# Fitting a minibinder to a NIPSNAP protein

How do you cover a surface that mixes negative charge with oily side chains? Carboxylates are costly to pull out of water without a polar partner, while leucines and aromatic rings generally prefer to be buried. This site on a NIPSNAP domain-containing protein from the Terrabacteria group puts both kinds side by side.

Target sequence: MKIELSRFRVRDGKSEVVDMWMNFLNEYMEDVLLTLDREKMYVETIFREKSDNAEYLYWYSIQGENGINVEDSNSWIDKKHLEYWDECIGKNYHVDMSMQVSMIPHHIAKLMTDNTKA

Starting minibinder, 67 residues: NPNSNLSSPQFRLLMRRLRRLAAAAPGQDPEEAMRAIMAEGAVWARRLGGNDADVEEIKRRVRELFQ

This is the structural model for those sequences.
């Protein structure tokens, strides 16, 4: 498993576009989940923080190995996702955090890695 | 190169798209499909803040999809 956390800065004036971006991902969640399953992306969670004079998005992910390509023709969702990224995220800011400890109970980790019907 | 990081989420998302394009490509002219996907990957890598090393690594990974 590969576990990552990265922080990005939202460009000034783009908060409402980030709202649209998050609504887009929620609206097409079923399509997103099919993609994640085939690519062995077990968890992908986006957090949002607004502090004194900055706004951040945090990208948390848990990914397995040996993901396979998706043969789904709905690649337009990924394109729109990239377009939102390009519009909303400042290019000169990101912070990759070092994972120290990950505490996942064995039965949960087994569900992530197995093809069984859990 | 010291600023290259294709494991960042934006580049993972880009590679997801490029892999889907490669998987959906018609089999009739794979060399043409590969070059088109490389070109899109290069344009997007730069838009996402990638440096020259990131662009070259994206192209290399696309080539691997067709081998």

The binder's first helix lies across the target's strands and helices, and its second meets the region around target L82 and D86. A script chooses the changes, applying each set to the running best. All structures and outcomes are computed rather than measured, so read every binding effect as a prediction.

## Along the first helix

With L13T+L14M, the predicted association is disfavored relative to the starting design. Both binder leucines rest against target L82, and L13 also meets target H81. The variant has no reliable placement. Threonine is shorter, more polar and less suited to a helix, but its effect cannot be separated from methionine's.

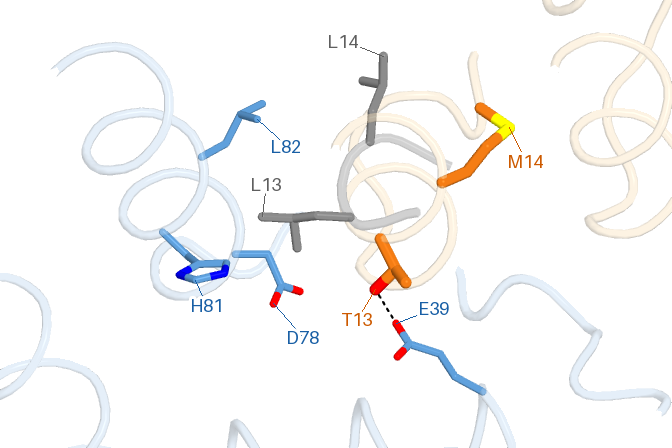
L13T+L14M near target H81 and L82, with old side chains gray, new ones orange and target residues blue. Dashes in these pictures mark polar contacts in a single prediction; a bond that most other predictions lack is treated as absent in the text.

As a result of S8P, predicted affinity increases, and this becomes the running best. Serine only grazes target H94, whereas proline sits against target E4 and D96. Binder S7 also gains contact with target F8 and H94. Proline's ring restricts the backbone, which may organize the start of the helix.

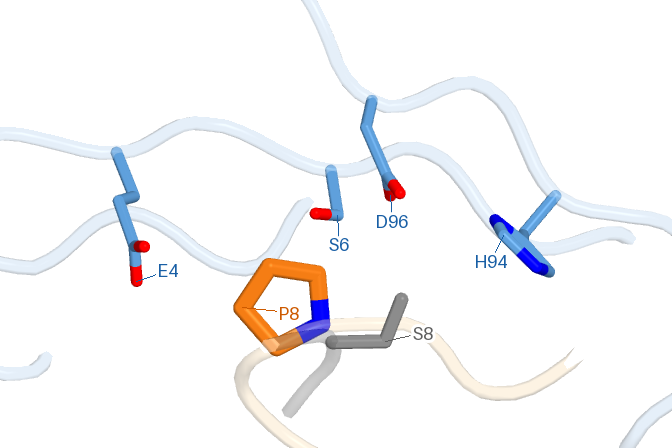
S8P beside target E4, H94 and D96.

In the models, R12Q appears to compromise binding severely. Binder R12 forms salt bridges with target E4 and E44, leans on M41 and hydrogen-bonds to S61. With glutamine, no convincing complex emerges, suggesting that a shorter, neutral side chain cannot satisfy these acids.

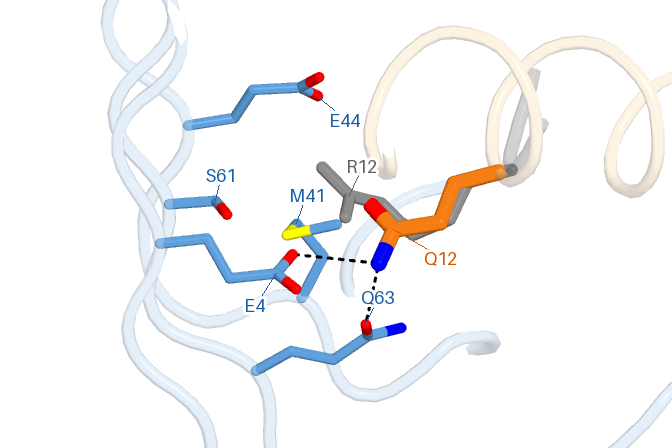
R12Q among target E4, M41, E44 and S61.

Under R12T+W44M, the interface is expected to weaken, and the binder's placement becomes uncertain. Threonine removes the same positive charge, while methionine replaces a broad ring lying on target L82, E83 and D86. Either loss could matter.

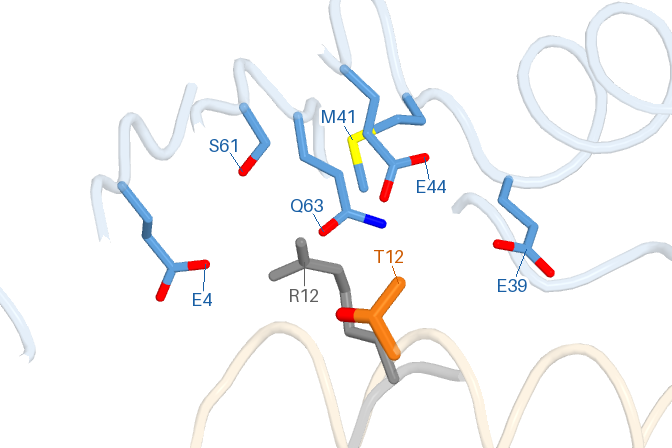
R12T near target E4, M41 and E44.

## Around the target's L82 helix

Given R17Y+R47Y, the binder is predicted to bind better, and both changes carry forward. Binder R17 sits close to target K79, another positive charge; tyrosine lies along target S75, D78, K79 and L82 without that repulsion. Binder Y47 keeps a backbone hydrogen bond to target K91 but loses the salt bridge to D86. Relief at position 17 plausibly outweighs that loss, though the pair leaves this unproven.

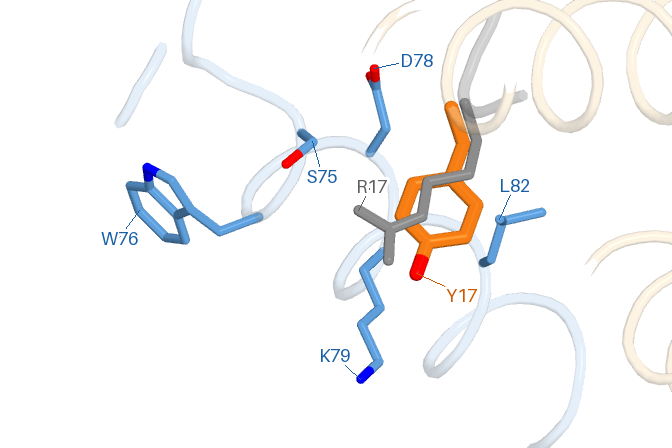
R17Y beside target S75, D78, K79 and L82.

Introduce Y17Q+L48R and you get a steep decline in predicted binding, with no dependable bound arrangement. Glutamine gives up the tyrosine's broad surface, and arginine puts a charge where binder L48 covers target L82 and W85. Both may erode nonpolar contact.

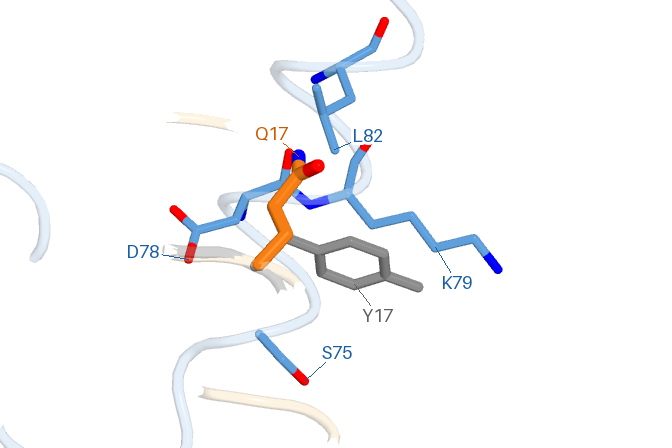
Y17Q overlaid on the earlier design's pose, near target S75, K79 and L82.

For the binder carrying Q10S+L13F, the modelled association is disfavored relative to the running best. Serine keeps glutamine's contact with target W85 but loses F8. Phenylalanine leaves target D78 and L82 for E44 and W59, and binder P9 loses touch with target W85. The larger ring may fit less neatly, although serine could share the blame.

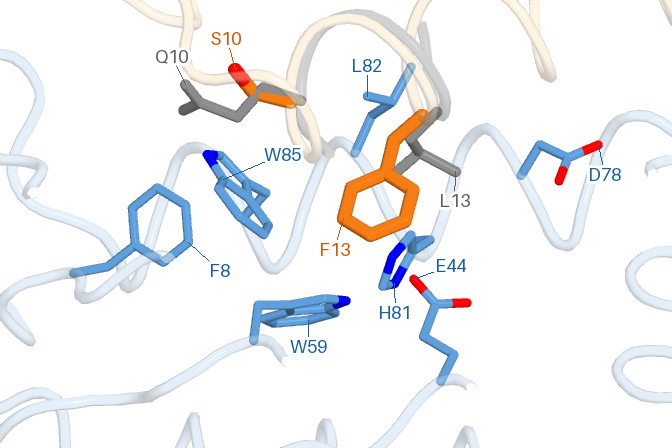
Q10S+L13F among target F8, E44, W59, L82 and W85.

## The target's acidic strands

R12I appears to compromise predicted binding badly. Isoleucine preserves the contact with target M41 but loses the salt bridges to E4 and E44, and some contacts elsewhere fall away. Arginine's value here probably lies in its charged tip more than its hydrocarbon stem.

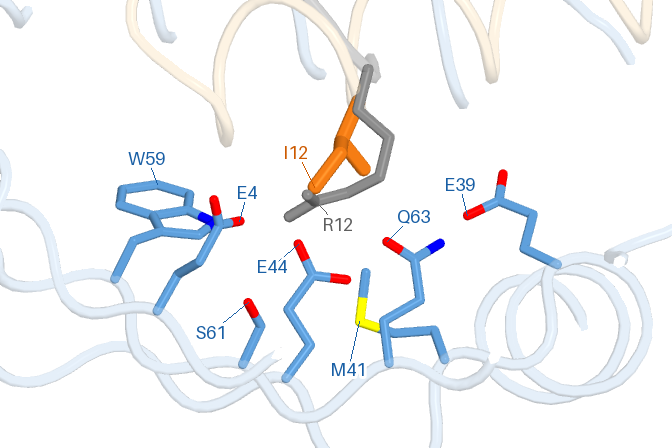
R12I near target E4, M41 and E44.

Under R12E, the computed interface becomes much weaker, and the binder finds no clear seat. Glutamate would face target E4 and E44 with their own charge, presumably turning attraction into repulsion.

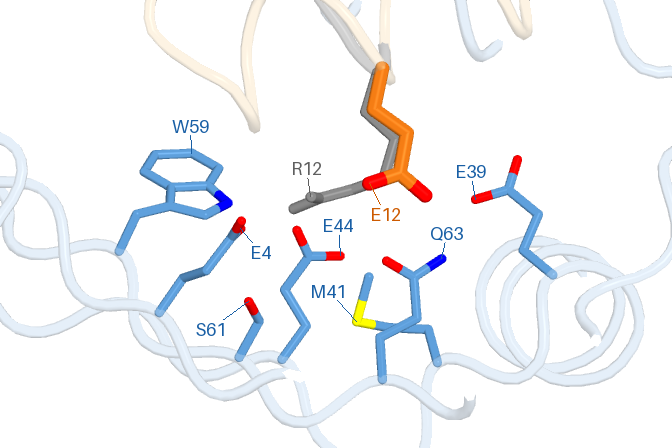
R12E overlaid on the earlier design's pose, near target E4 and E44.

If the binder is given L6S, it is expected to bind far worse. This loop leucine only brushes target H94, and serine makes no lasting contact. Its neighbors shift, however: binder N5 loses its backbone hydrogen bond to target H94, and binder S7 leaves target F8 and H94. Leucine may help hold the loop in shape.

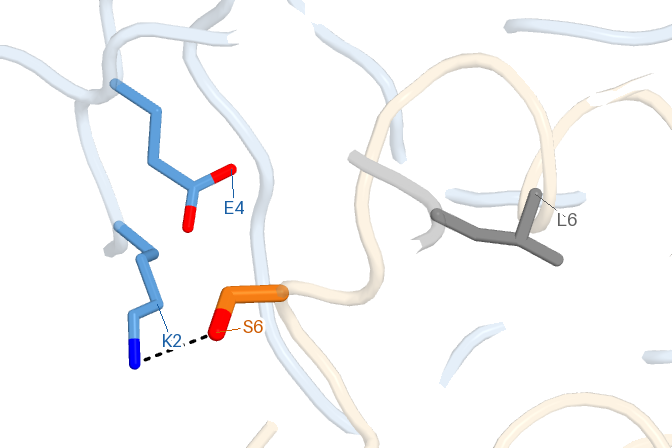
L6S near target K2 and E4, with the old binder overlaid on the new pose.

## The second helix and its neighbors

Introduce M34R+Y47R and predicted binding improves, giving a new running best. Binder position 34 makes no steady target contact with either residue. Restoring binder R47 recovers the salt bridge to target D86 and keeps the backbone hydrogen bond to K91. That bridge is the likelier explanation, though an indirect effect of M34R remains possible.

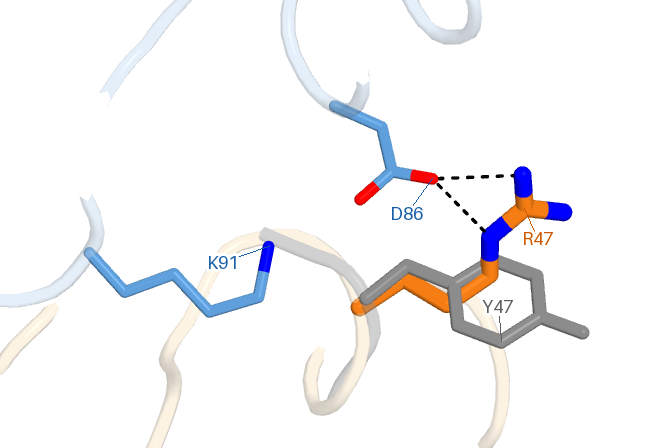
Y47R beside target D86 and K91.

With W44R+G49Y, the predicted association is strongly disfavored, and no trustworthy placement results. Arginine replaces the ring covering target L82 and E83. Binder G49 only skims target K91 and N92, but glycine allows backbone turns that tyrosine makes with difficulty, so the loop could suffer too.

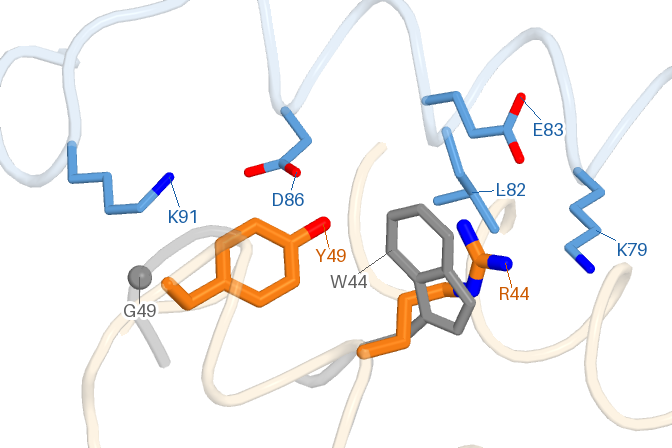
W44R+G49Y overlaid on the earlier design's pose, near target L82, E83 and K91.

As a result of P8H+L13Q, modelled affinity decreases. Histidine adds a hydrogen bond to target E4, and glutamine adds one to target D78 while still touching H81, L82 and W85. However, binder R16 loses its salt bridge to target D78. The new bonds may not repay the loss of proline's rigidity and the cost of burying an amide.

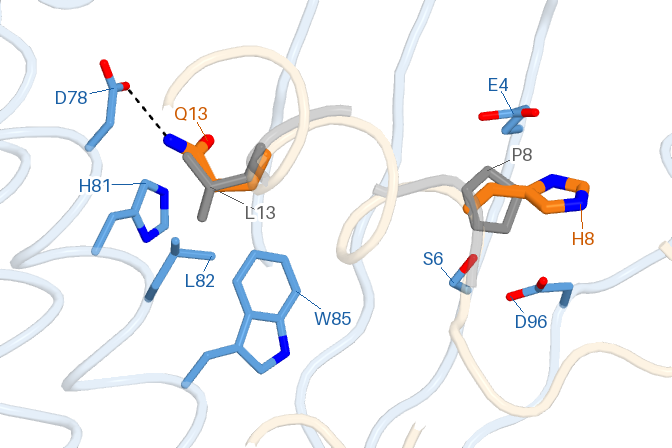
P8H+L13Q among target E4, D78, H81, L82 and W85.

In the models, R47I appears to compromise binding. Isoleucine still touches target D86 and keeps the backbone hydrogen bond to K91, but the salt bridge disappears, along with some first-helix contacts. This single change supports the case for a positive charge opposite target D86.

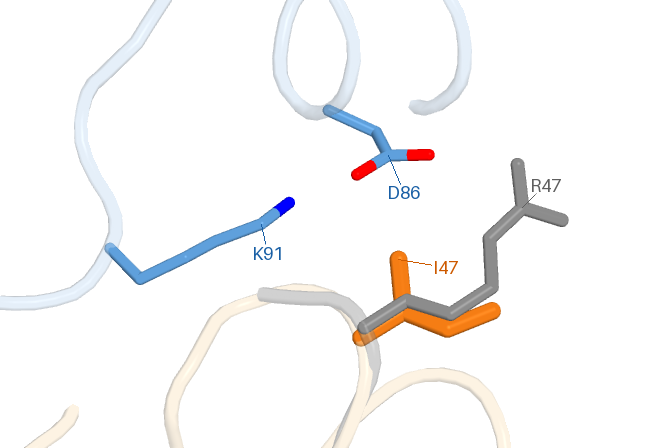
R47I beside target D86 and K91.

## The aromatic patch and the periphery

Under P9E+G49L, the interface is predicted to become much weaker, with no well-defined complex. Binder P9 nestles among target S6, F8, W59 and W85, probably a poor home for a carboxylate. Replacing the binder's loop glycine may add strain.

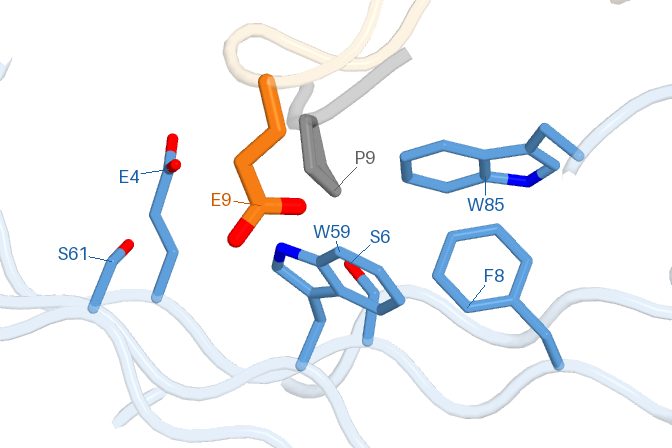
P9E overlaid on the earlier design's pose, near target F8, W59 and W85.

Given L48R alone, the binder is expected to bind far worse. Like leucine, arginine reaches target L82 and W85, and it even hydrogen-bonds to the L82 backbone. The likely cost is holding a charge against a nonpolar patch without a salt bridge to compensate.

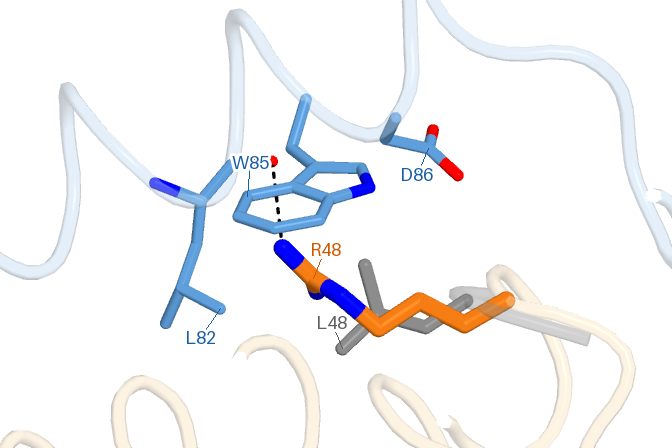
L48R beside target L82, W85 and D86.

Introduce P9M+Y17D and computed binding declines sharply. Methionine loses proline's contacts with target F8 and W85. Aspartate gains a salt bridge to target K79 but gives up tyrosine's contacts with S75 and D78. The new charge pairing seems unable to offset poorer fit at one or both positions.

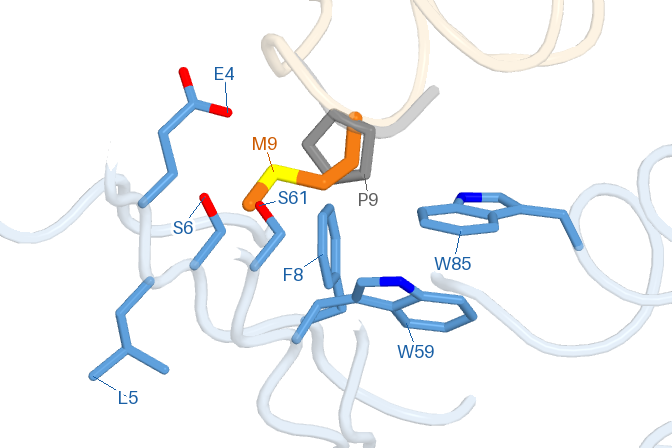
P9M among target S6, F8, W59 and W85.

For the binder carrying F11M+P26E, the predicted association is favored over the running best, and both changes stay. Neither position touches the target steadily, before or after. Elsewhere, binder R12 regains a salt bridge to target E44, while binder R19 loses a hydrogen bond to target N69. These contacts do not clearly explain the gain.

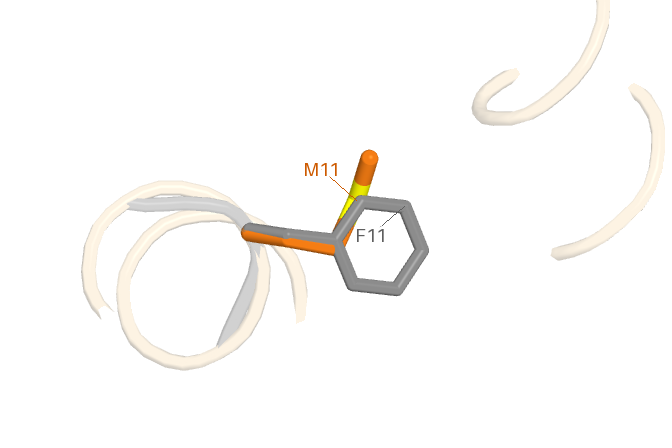
F11M, with no target residue close enough to draw.

That design is the overall best, predicted to bind far better than the start. It carries S8P+F11M+R17Y+P26E+M34R, with position 47 back to its original arginine.

Final sequence: NPNSNLSPPQMRLLMRYLRRLAAAAEGQDPEEARRAIMAEGAVWARRLGGNDADVEEIKRRVRELFQ

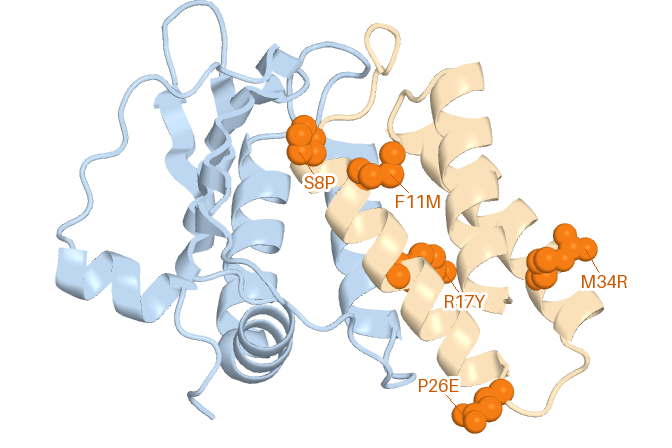
The final complex, with the target pale blue, the binder pale orange and side chains that differ from the start as orange spheres.

## What this target wants

The predictions favor arginines opposite the target's acids. Binder R12, facing target E4 and E44, is the clearest case, followed by binder R47 at target D86. Binder R16, R19 and R20 also form salt bridges in the final model, though no design tests them.

Between these charges, the models favor nonpolar side chains that fit closely: binder P9 against target F8, W59 and W85, and binder L13, W44 and L48 around target L82. Of these, only L48 is tested alone. Near target K79, the favored designs carry a neutral aromatic, binder Y17. Proline at binder position 8 and leucine at 6 are also preferred, probably because they shape the approach to the first helix.

The predictions argue against removing or reversing the charge at binder position 12 and against placing charged or polar groups on the nonpolar patch, even when they add a hydrogen bond. Replacing binder G49 also looks risky, although that evidence comes only from paired changes.